Target, the MPN domain-containing protein from Ereboglobus luteus (possibly one domain of the full protein): MRPFCAGAEVEKFWVLCLNRKNRLLKLVELSSGTATQALAGTREIFREALREGAVGIICAHNHPSGDPMPSAQDIQTTRRIREGAKVVGIDLIDHVIVGEAANDPAGAGWYSFKMAGLL

Starting minibinder, 72 residues: QEESEEELERALMEMAEKIFRKIDELDDEEDITTYLTALAVIYVRLLLAYERGEDVDEVARELKDRYAPYLQ

In silico complex, binder last:
């Protein structure tokens, strides 16, 4: 645990790997080490998902600003993930951006691509 | 293992168990997806709290209140 959570928070990306019964097989934090990497590449997402035997995934990442609204790049990356999921036969259940309720104009503190109709 | 890491693992396990119990009762794919999305939000929020040095038990209580419909 990092006791300060250093003032240079970075975006992190997680993949929740699910089996056919919607049970969590593993939550994988993809390699990120710099503030310049907004999202992991689709190659890494599917490598980990396939390694765990996932048939469905939920992707998640945070915005250090606390504002969970997606950027244009988030939207484009989500489309790439969706297309990759179709090719490999994995169900992209959702992509969620996590922020803070206090920093979200909508008050929720998170954003779901599925609920927004962008999956 | 450190004490806060044990608190994190306990909170994650408790919240997941509650949500999956509800999912076992659901037949509709959209309802199941909504519960899985709630699980993802809860997990990430707890992981971030742990990394930030927040009180994991306090954050877990707030999440239980906020996401009560998914956890009952």
């Amino acid at each position: 645990m990092r006791p300060f959570c250093a003032g240079a928070e970075v975006e992190k990306f997680w993949v929740l790997c699910l089996n056919r019964k919607n049970r969590l097989l593993k939550l994988v934090e993809l390699s990120s080490g710099t503030a310049t990497q907004a999202l992991a590449g689709t190659r890494e997402i599917f490598r980990e998902a396939l390694r765990e035997g996932a048939v469905g995934i939920i992707c998640a990442h945070n915005h250090p600003s606390g504002d969970p609204m997606p950027s244009a790049q988030d939207i484009q990356t989500t489309r790439r993930i969706r297309e990759g999921a179709k090719v490999v036969g994995i169900d992209l259940i959702d992509h969620v951006i996590v922020g803070e309720a206090a920093n979200d104009p909508a008050g929720a503190g998170w954003y779901s691509f599925k609920m927004a109709g962008l999956l | 293992q450190e004490e806060s890491e044990e608190e994190l693992e306990r909170a994650l396990m408790e919240m997941a168990e509650k949500i999956f119990r509800k999912i076992d009762e659901l037949d509709d794919e959209e309802d199941i997806t909504t519960y899985l999305t709630a699980l993802a939000v809860i997990y990430v929020r707890l992981l971030l709290a742990y990394e930030r040095g927040e009180d994991v038990d306090e954050v877990a209580r707030e999440l239980k209140d906020r996401y009560a419909p998914y956890l009952q």

The site is a largely hydrophobic face of the target's strands, including Trp14, Leu16, Leu18, Leu27, Val96, Val98 and Trp110, bordered by the charged Glu9, Lys12, Arg23 and Glu100. The binder lays its second helix across this face. Its first helix meets target residues 22 to 24, and its third reaches target Trp110. All structures and binding outcomes here are computed, and none has been measured. Each variant is built on the incumbent, the best design so far, and compared with it. Substitutions always refer to the binder.

L36N ranks lower than the starting design. Binder Leu36, in the second helix, rests against target Leu18, Asn22 and Ile93, whereas asparagine gives these up and meets only target Ile58. A short polar amide is probably a poor match for this mostly nonpolar patch.

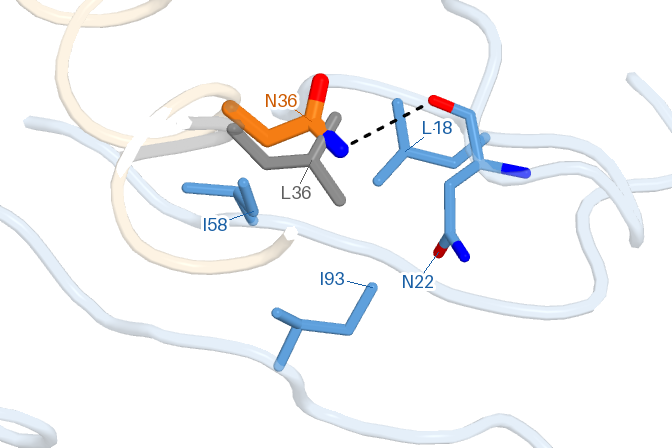
L36N beside target Leu18, Asn22, Ile58 and Ile93, with the old side chain gray, the new one orange and target residues blue. Here and below, any dashes link polar atoms that lie close in one sampled model; a bond that most other predictions lack is treated as absent in the text.

R45M is predicted to be advantageous. Binder Arg45, further along the second helix, only grazes target Glu100, while methionine settles against target Val98. Trading a marginal contact between charges for hydrophobic packing is the likely gain. This variant becomes the incumbent.

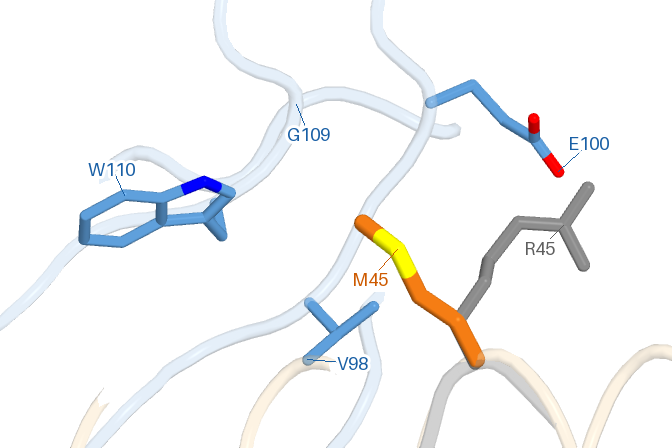
R45M with target Val98, Glu100, Gly109 and Trp110.

D24Y/Y43W/Y67S ranks far lower. In the binder's first helix, Asp24 loses its salt bridge to target Arg23, and in the third, serine cannot keep Tyr67's hydrogen bond to target Trp110. The new Trp43 retains tyrosine's contacts with target Leu24 and Leu27, but binder Phe20 comes away from target Arg23 and Leu24. Crowding and lost polar contacts could both contribute.

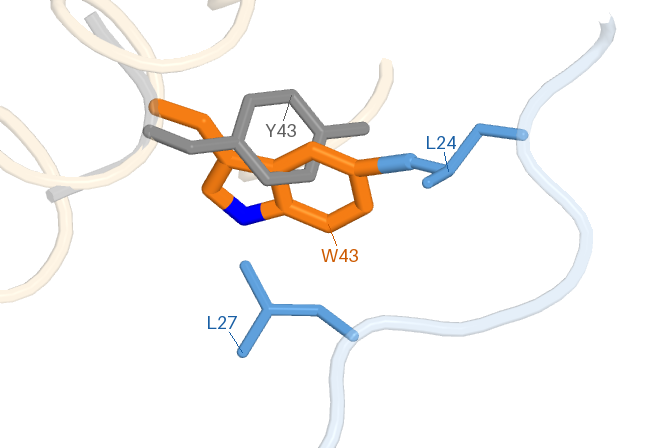
Y43W next to target Leu24 and Leu27.

D24V/V44I/L48Y is expected to be a much weaker binder. Valine at binder position 24 cannot pair with target Arg23. In the second helix, Ile44 keeps the contacts of Val44 with target Trp14 and Val98, but Tyr48 merely brushes target Ala8 and Asn62, where Leu48 sits against Trp14 and Asn62. The changes at 24 and 48 are the likelier causes, though neither is isolated.

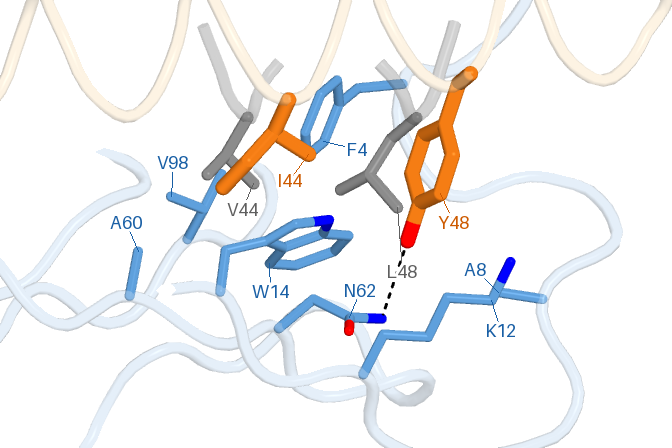
V44I and L48Y among target Ala8, Lys12, Trp14, Asn62 and Val98.

With F20W/G53K/Y67H, the design ranks lower. Like the phenylalanine it replaces, binder Trp20 lies against target Arg23 and Leu24, and it hydrogen bonds to the backbone of target Asn22. Binder loop position 53 makes no lasting contact as either residue. Binder His67 hardly reaches target Trp110, so the lost tyrosine hydrogen bond is one plausible cost.

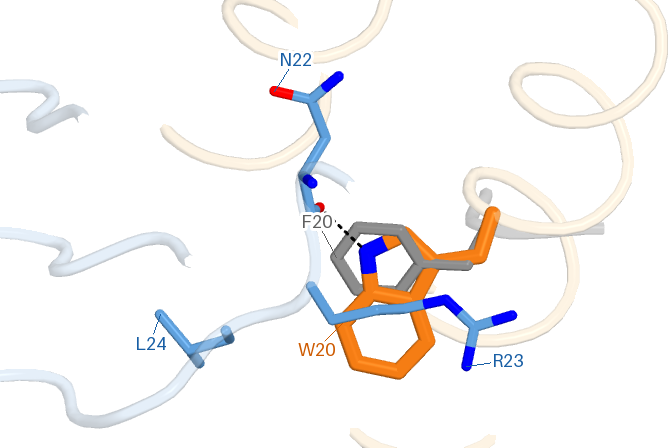
F20W with target Asn22, Arg23 and Leu24.

V41I/M45L/E51D is predicted to be tolerated, with no clear gain, so the incumbent stays. All three lie in the binder's second helix. Ile41 touches target Val96 as well as Trp110, Leu45 takes over methionine's contact with target Val98, and Asp51 keeps the salt bridge to target Lys12. Each preserves the chemistry of its position, which may explain the even result.

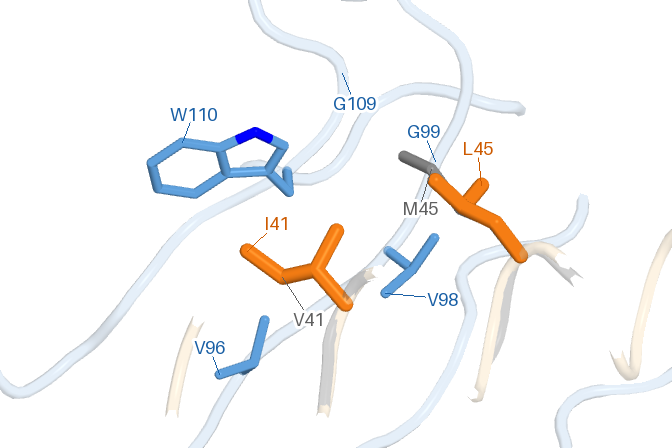
V41I and M45L near target Val96, Val98 and Trp110.

L36V/E51A/R52K ranks far below the incumbent. Binder Val36 contacts target Asn22 and Ile58, giving up Leu18 and Ile93. Ala51 cannot form the salt bridge to target Lys12, and Lys52 pairs only with target Glu100, where arginine also engages Glu9. Hydrophobic and charged contacts suffer together, so this variant cannot apportion the loss.

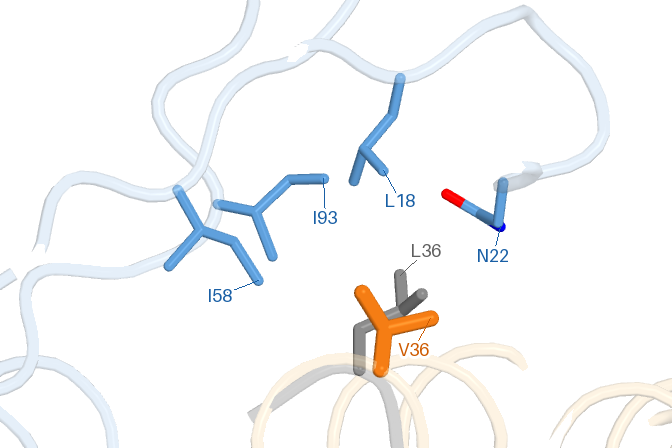
L36V with target Leu18, Asn22, Ile58 and Ile93.

D24E leaves the ranking about level and is not carried forward. Glutamate forms the same salt bridge to target Arg23 as aspartate does, suggesting that this edge of the interface accepts a carboxylate of either length.

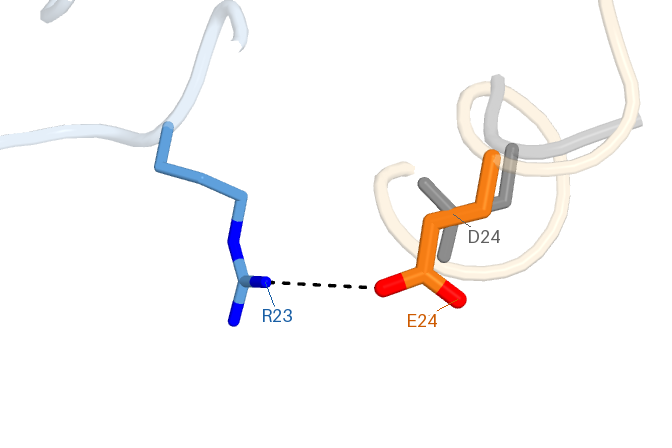
D24E facing target Arg23.

D24H/I32N/T34W is predicted to be severely damaging. Binder His24 has no stable contact to replace the Arg23 salt bridge, and Asn32 loses isoleucine's slight touch on target Asn22. Trp34 reaches target Lys114 as well as Met115, but the binder shifts, parting its Thr33 from target Ile93 and its Thr37 from target Met115. The bulky indole may be displacing the second helix, although the other substitutions could share responsibility.

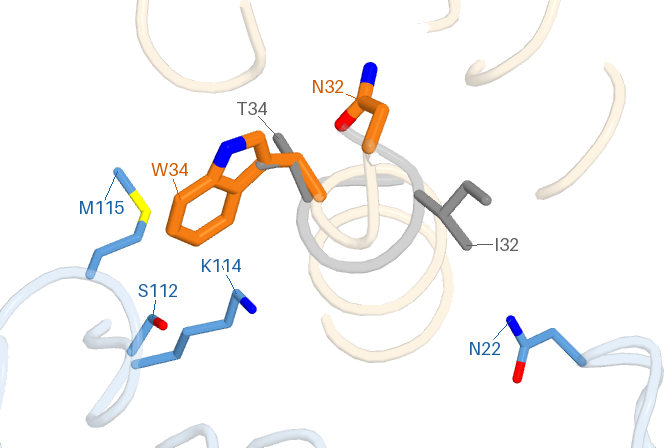
T34W and I32N near target Asn22, Lys114 and Met115.

F20Y is expected to bind about as well as the incumbent, which is kept. Binder Tyr20 stays against target Arg23 and exchanges packing on Asn22 and Leu24 for a hydrogen bond to the Leu24 backbone. The polar gain and the packing loss appear to balance.

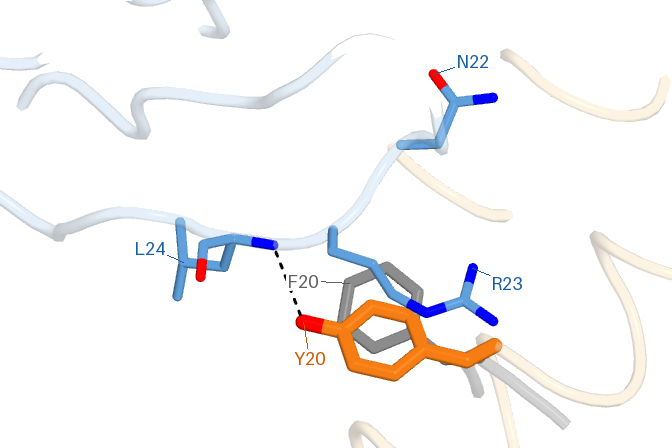
F20Y beside target Asn22, Arg23 and Leu24.

D24S/L48N/Y67R ranks much lower. The binder can no longer be placed reliably on the target, so the new contacts cannot be read. The residues removed supply the salt bridge to target Arg23, packing against target Trp14 and Asn62, and the hydrogen bond to target Trp110. Losing a hold on every helix at once is plausibly too much.

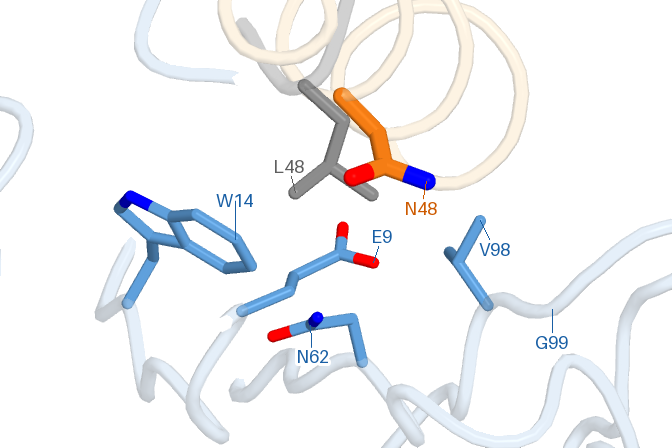
L48N with target Glu9, Trp14, Asn62 and Val98.

T33I/L36H/L48A is likewise expected to be a far weaker binder, and its docked position is also uncertain. In the incumbent, Thr33 lies against target Ile93 and Lys114, while Leu36 and Leu48 cover hydrophobic patches toward opposite ends of the second helix. Replacing one leucine with a polar ring and cutting the other back to a methyl group probably loosens both ends. The effect of Ile33 cannot be separated.

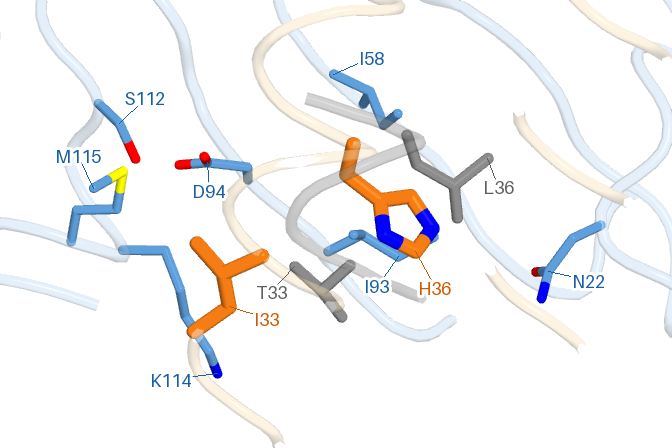
L36H and T33I near target Asn22, Ile58, Ile93 and Lys114.

L36V alone ranks far lower. Binder Val36 touches target Leu18, Asn22 and Ile58 but not Ile93, and binder Thr34 and Thr37 both leave target Met115. Hydrophobicity by itself seems insufficient: the shorter, beta-branched valine may seat the helix differently, and it favors helices less than leucine does. This substitution could account for much of the loss seen with L36V/E51A/R52K.

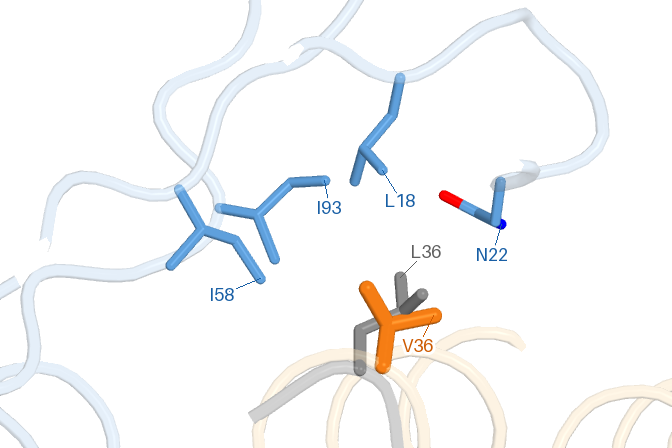
L36V against target Leu18, Asn22, Ile58 and Ile93.

Y35H/Y43L/R66E ranks higher and becomes the incumbent. Binder Leu43 keeps tyrosine's contact with target Leu27 but lets go of Leu24, and binder Leu39 now meets target Leu16. Position 35 has no persistent target contact before or after, and Glu66 drops arginine's faint touch on target Ala108. The smaller residue at 43 may let the helix settle, but the contacts do not clearly explain the gain or assign it to one substitution.

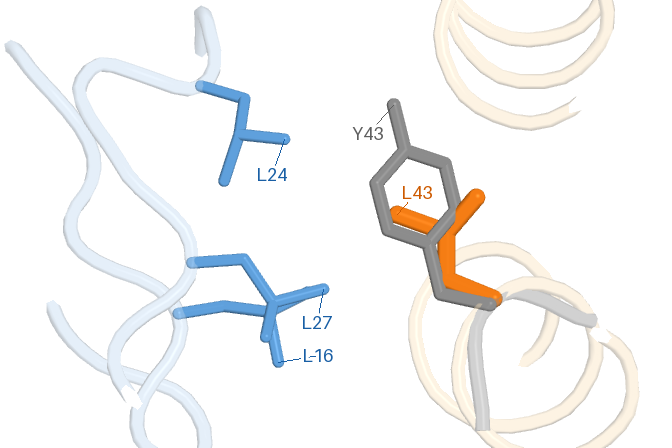
Y43L with target Leu16, Leu24 and Leu27.

F20M/E51R/R52K is predicted to be neutral and is not adopted. Binder Met20 still lies on target Arg23 and Leu24. Arg51 swaps the salt bridge with target Lys12 for one with target Glu29, and Lys52 pairs with both target Glu9 and Glu100. Binder Leu43 and Leu47 lose target Leu27, while binder Glu17 gains a salt bridge to target Arg23. The charge reversal at 51 is probably accommodated because partners of both signs lie within reach.

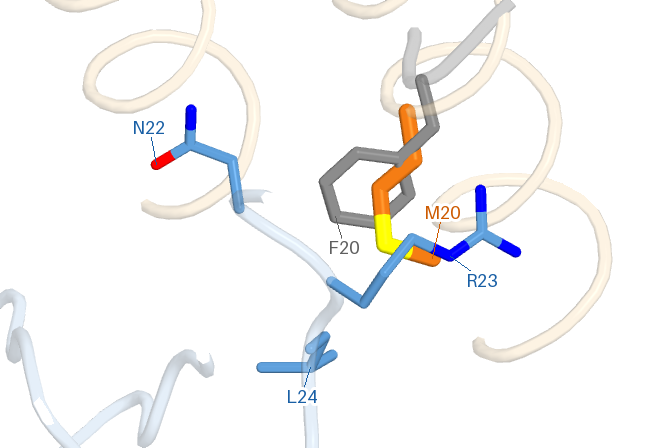
F20M next to target Asn22, Arg23 and Leu24.

For L36V/M45E/L48F, much weaker binding is expected. The binder moves, and its Phe20 and Asp24 both lose target Arg23. Val36 contacts target Ile58 and Ile93 in place of Leu18 and Asn22. Glu45 leaves target Val98 for Phe4, and Phe48 keeps target Trp14 and Asn62 but trades Val98 for Lys12. A charge and a larger ring may both fit poorly near Val98, but L36V is already very costly alone, so neither can be judged separately.

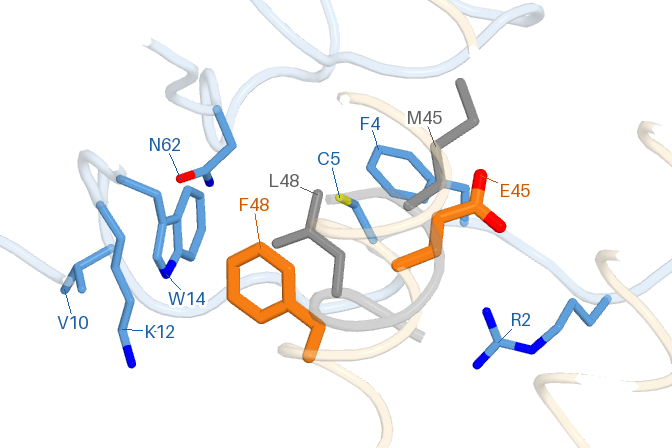
L48F and M45E among target Phe4, Lys12, Trp14 and Asn62.

A16Q/F20D/E51D is expected to be a stronger binder and takes over as incumbent. Where alanine makes no lasting contact, binder Gln16 lies against target Leu24 and hydrogen bonds to its backbone. Binder Asp20 gives up phenylalanine's contacts with target Asn22 and Leu24 but forms a salt bridge to target Arg23, alongside that of binder Asp24. Asp51 still pairs with target Lys12. The new polar contacts from the first helix are the likeliest benefit, though no substitution here is tested alone.

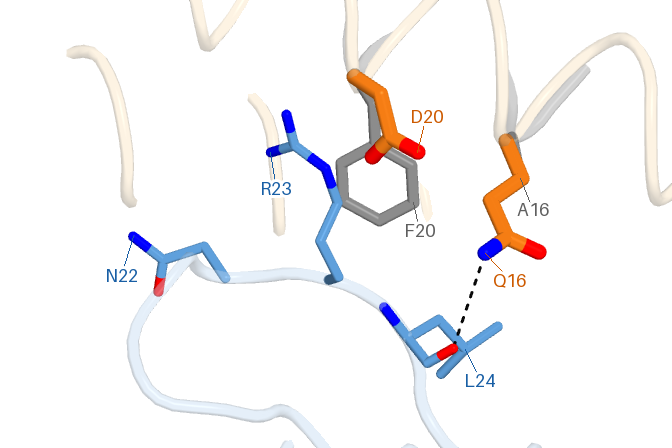
F20D and A16Q with target Asn22, Arg23 and Leu24.

L36Q is predicted to be strongly damaging. In this incumbent, Leu36 rests on target Leu18 and Asn22. Glutamine hydrogen bonds to Asn22 but leaves Leu18, and the polar contact apparently cannot repay the lost packing. Together with the asparagine and valine variants, this suggests that the position needs both leucine's shape and its nonpolar character.

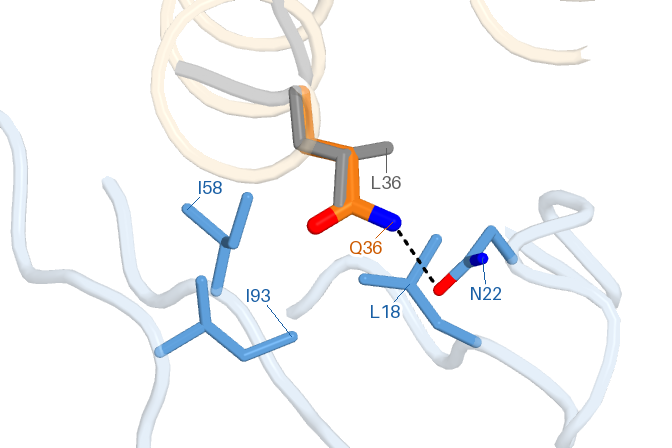
L36Q beside target Leu18, Asn22, Ile58 and Ile93.

The best design overall carries A16Q/F20D/Y35H/Y43L/R45M/E51D/R66E. It ranks far higher than the start, and its interface is predicted with confidence.

Final sequence: QEESEEELERALMEMQEKIDRKIDELDDEEDITTHLTALAVILVMLLLAYDRGEDVDEVARELKDEYAPYLQ

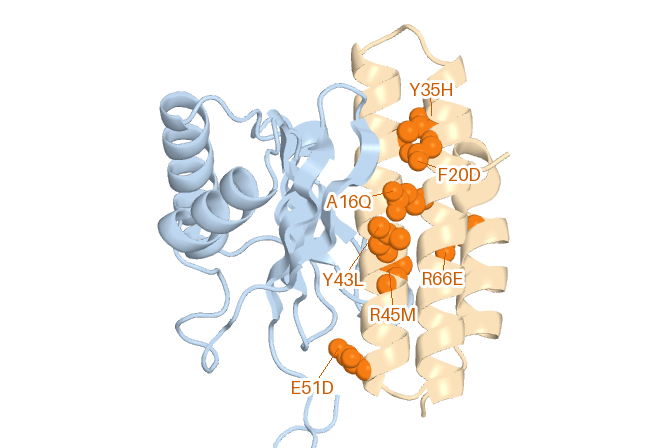
The final complex, with the target pale blue, the binder pale orange and side chains that differ from the start as orange spheres.

For this target, the predictions favor a helix that lays aliphatic side chains across the strands. The clearest preference is for leucine at binder position 36, against target Leu18 and Asn22, where asparagine, glutamine and valine each rank lower on their own. Position 45 favors methionine over arginine against target Val98, and leucine appears acceptable. Leu48, against target Trp14, Asn62 and Val98, is best retained, since every variant replacing it ranks far lower, although always with other substitutions present. Binder Ala40, Val41, Leu43, Val44 and Leu47 complete the hydrophobic surface, and Thr37 hydrogen bonds to target Asp94.

Around the rim, the predictions favor complementary polar groups: an acid of either length at binder position 24 for target Arg23, and Asp20 together with Gln16 for target Arg23 and the Leu24 backbone. Position 51 suits a charged residue with a partner, such as aspartate for target Lys12, and position 52 a base for target Glu9 and Glu100. Binder Tyr67 is worth keeping for its hydrogen bond to target Trp110. The changes to avoid are polar or shorter side chains at 36 and, on the less direct evidence of combined substitutions, loss of the acid at 24, replacement of Leu48 or Tyr67, and tryptophan at 34 or 43.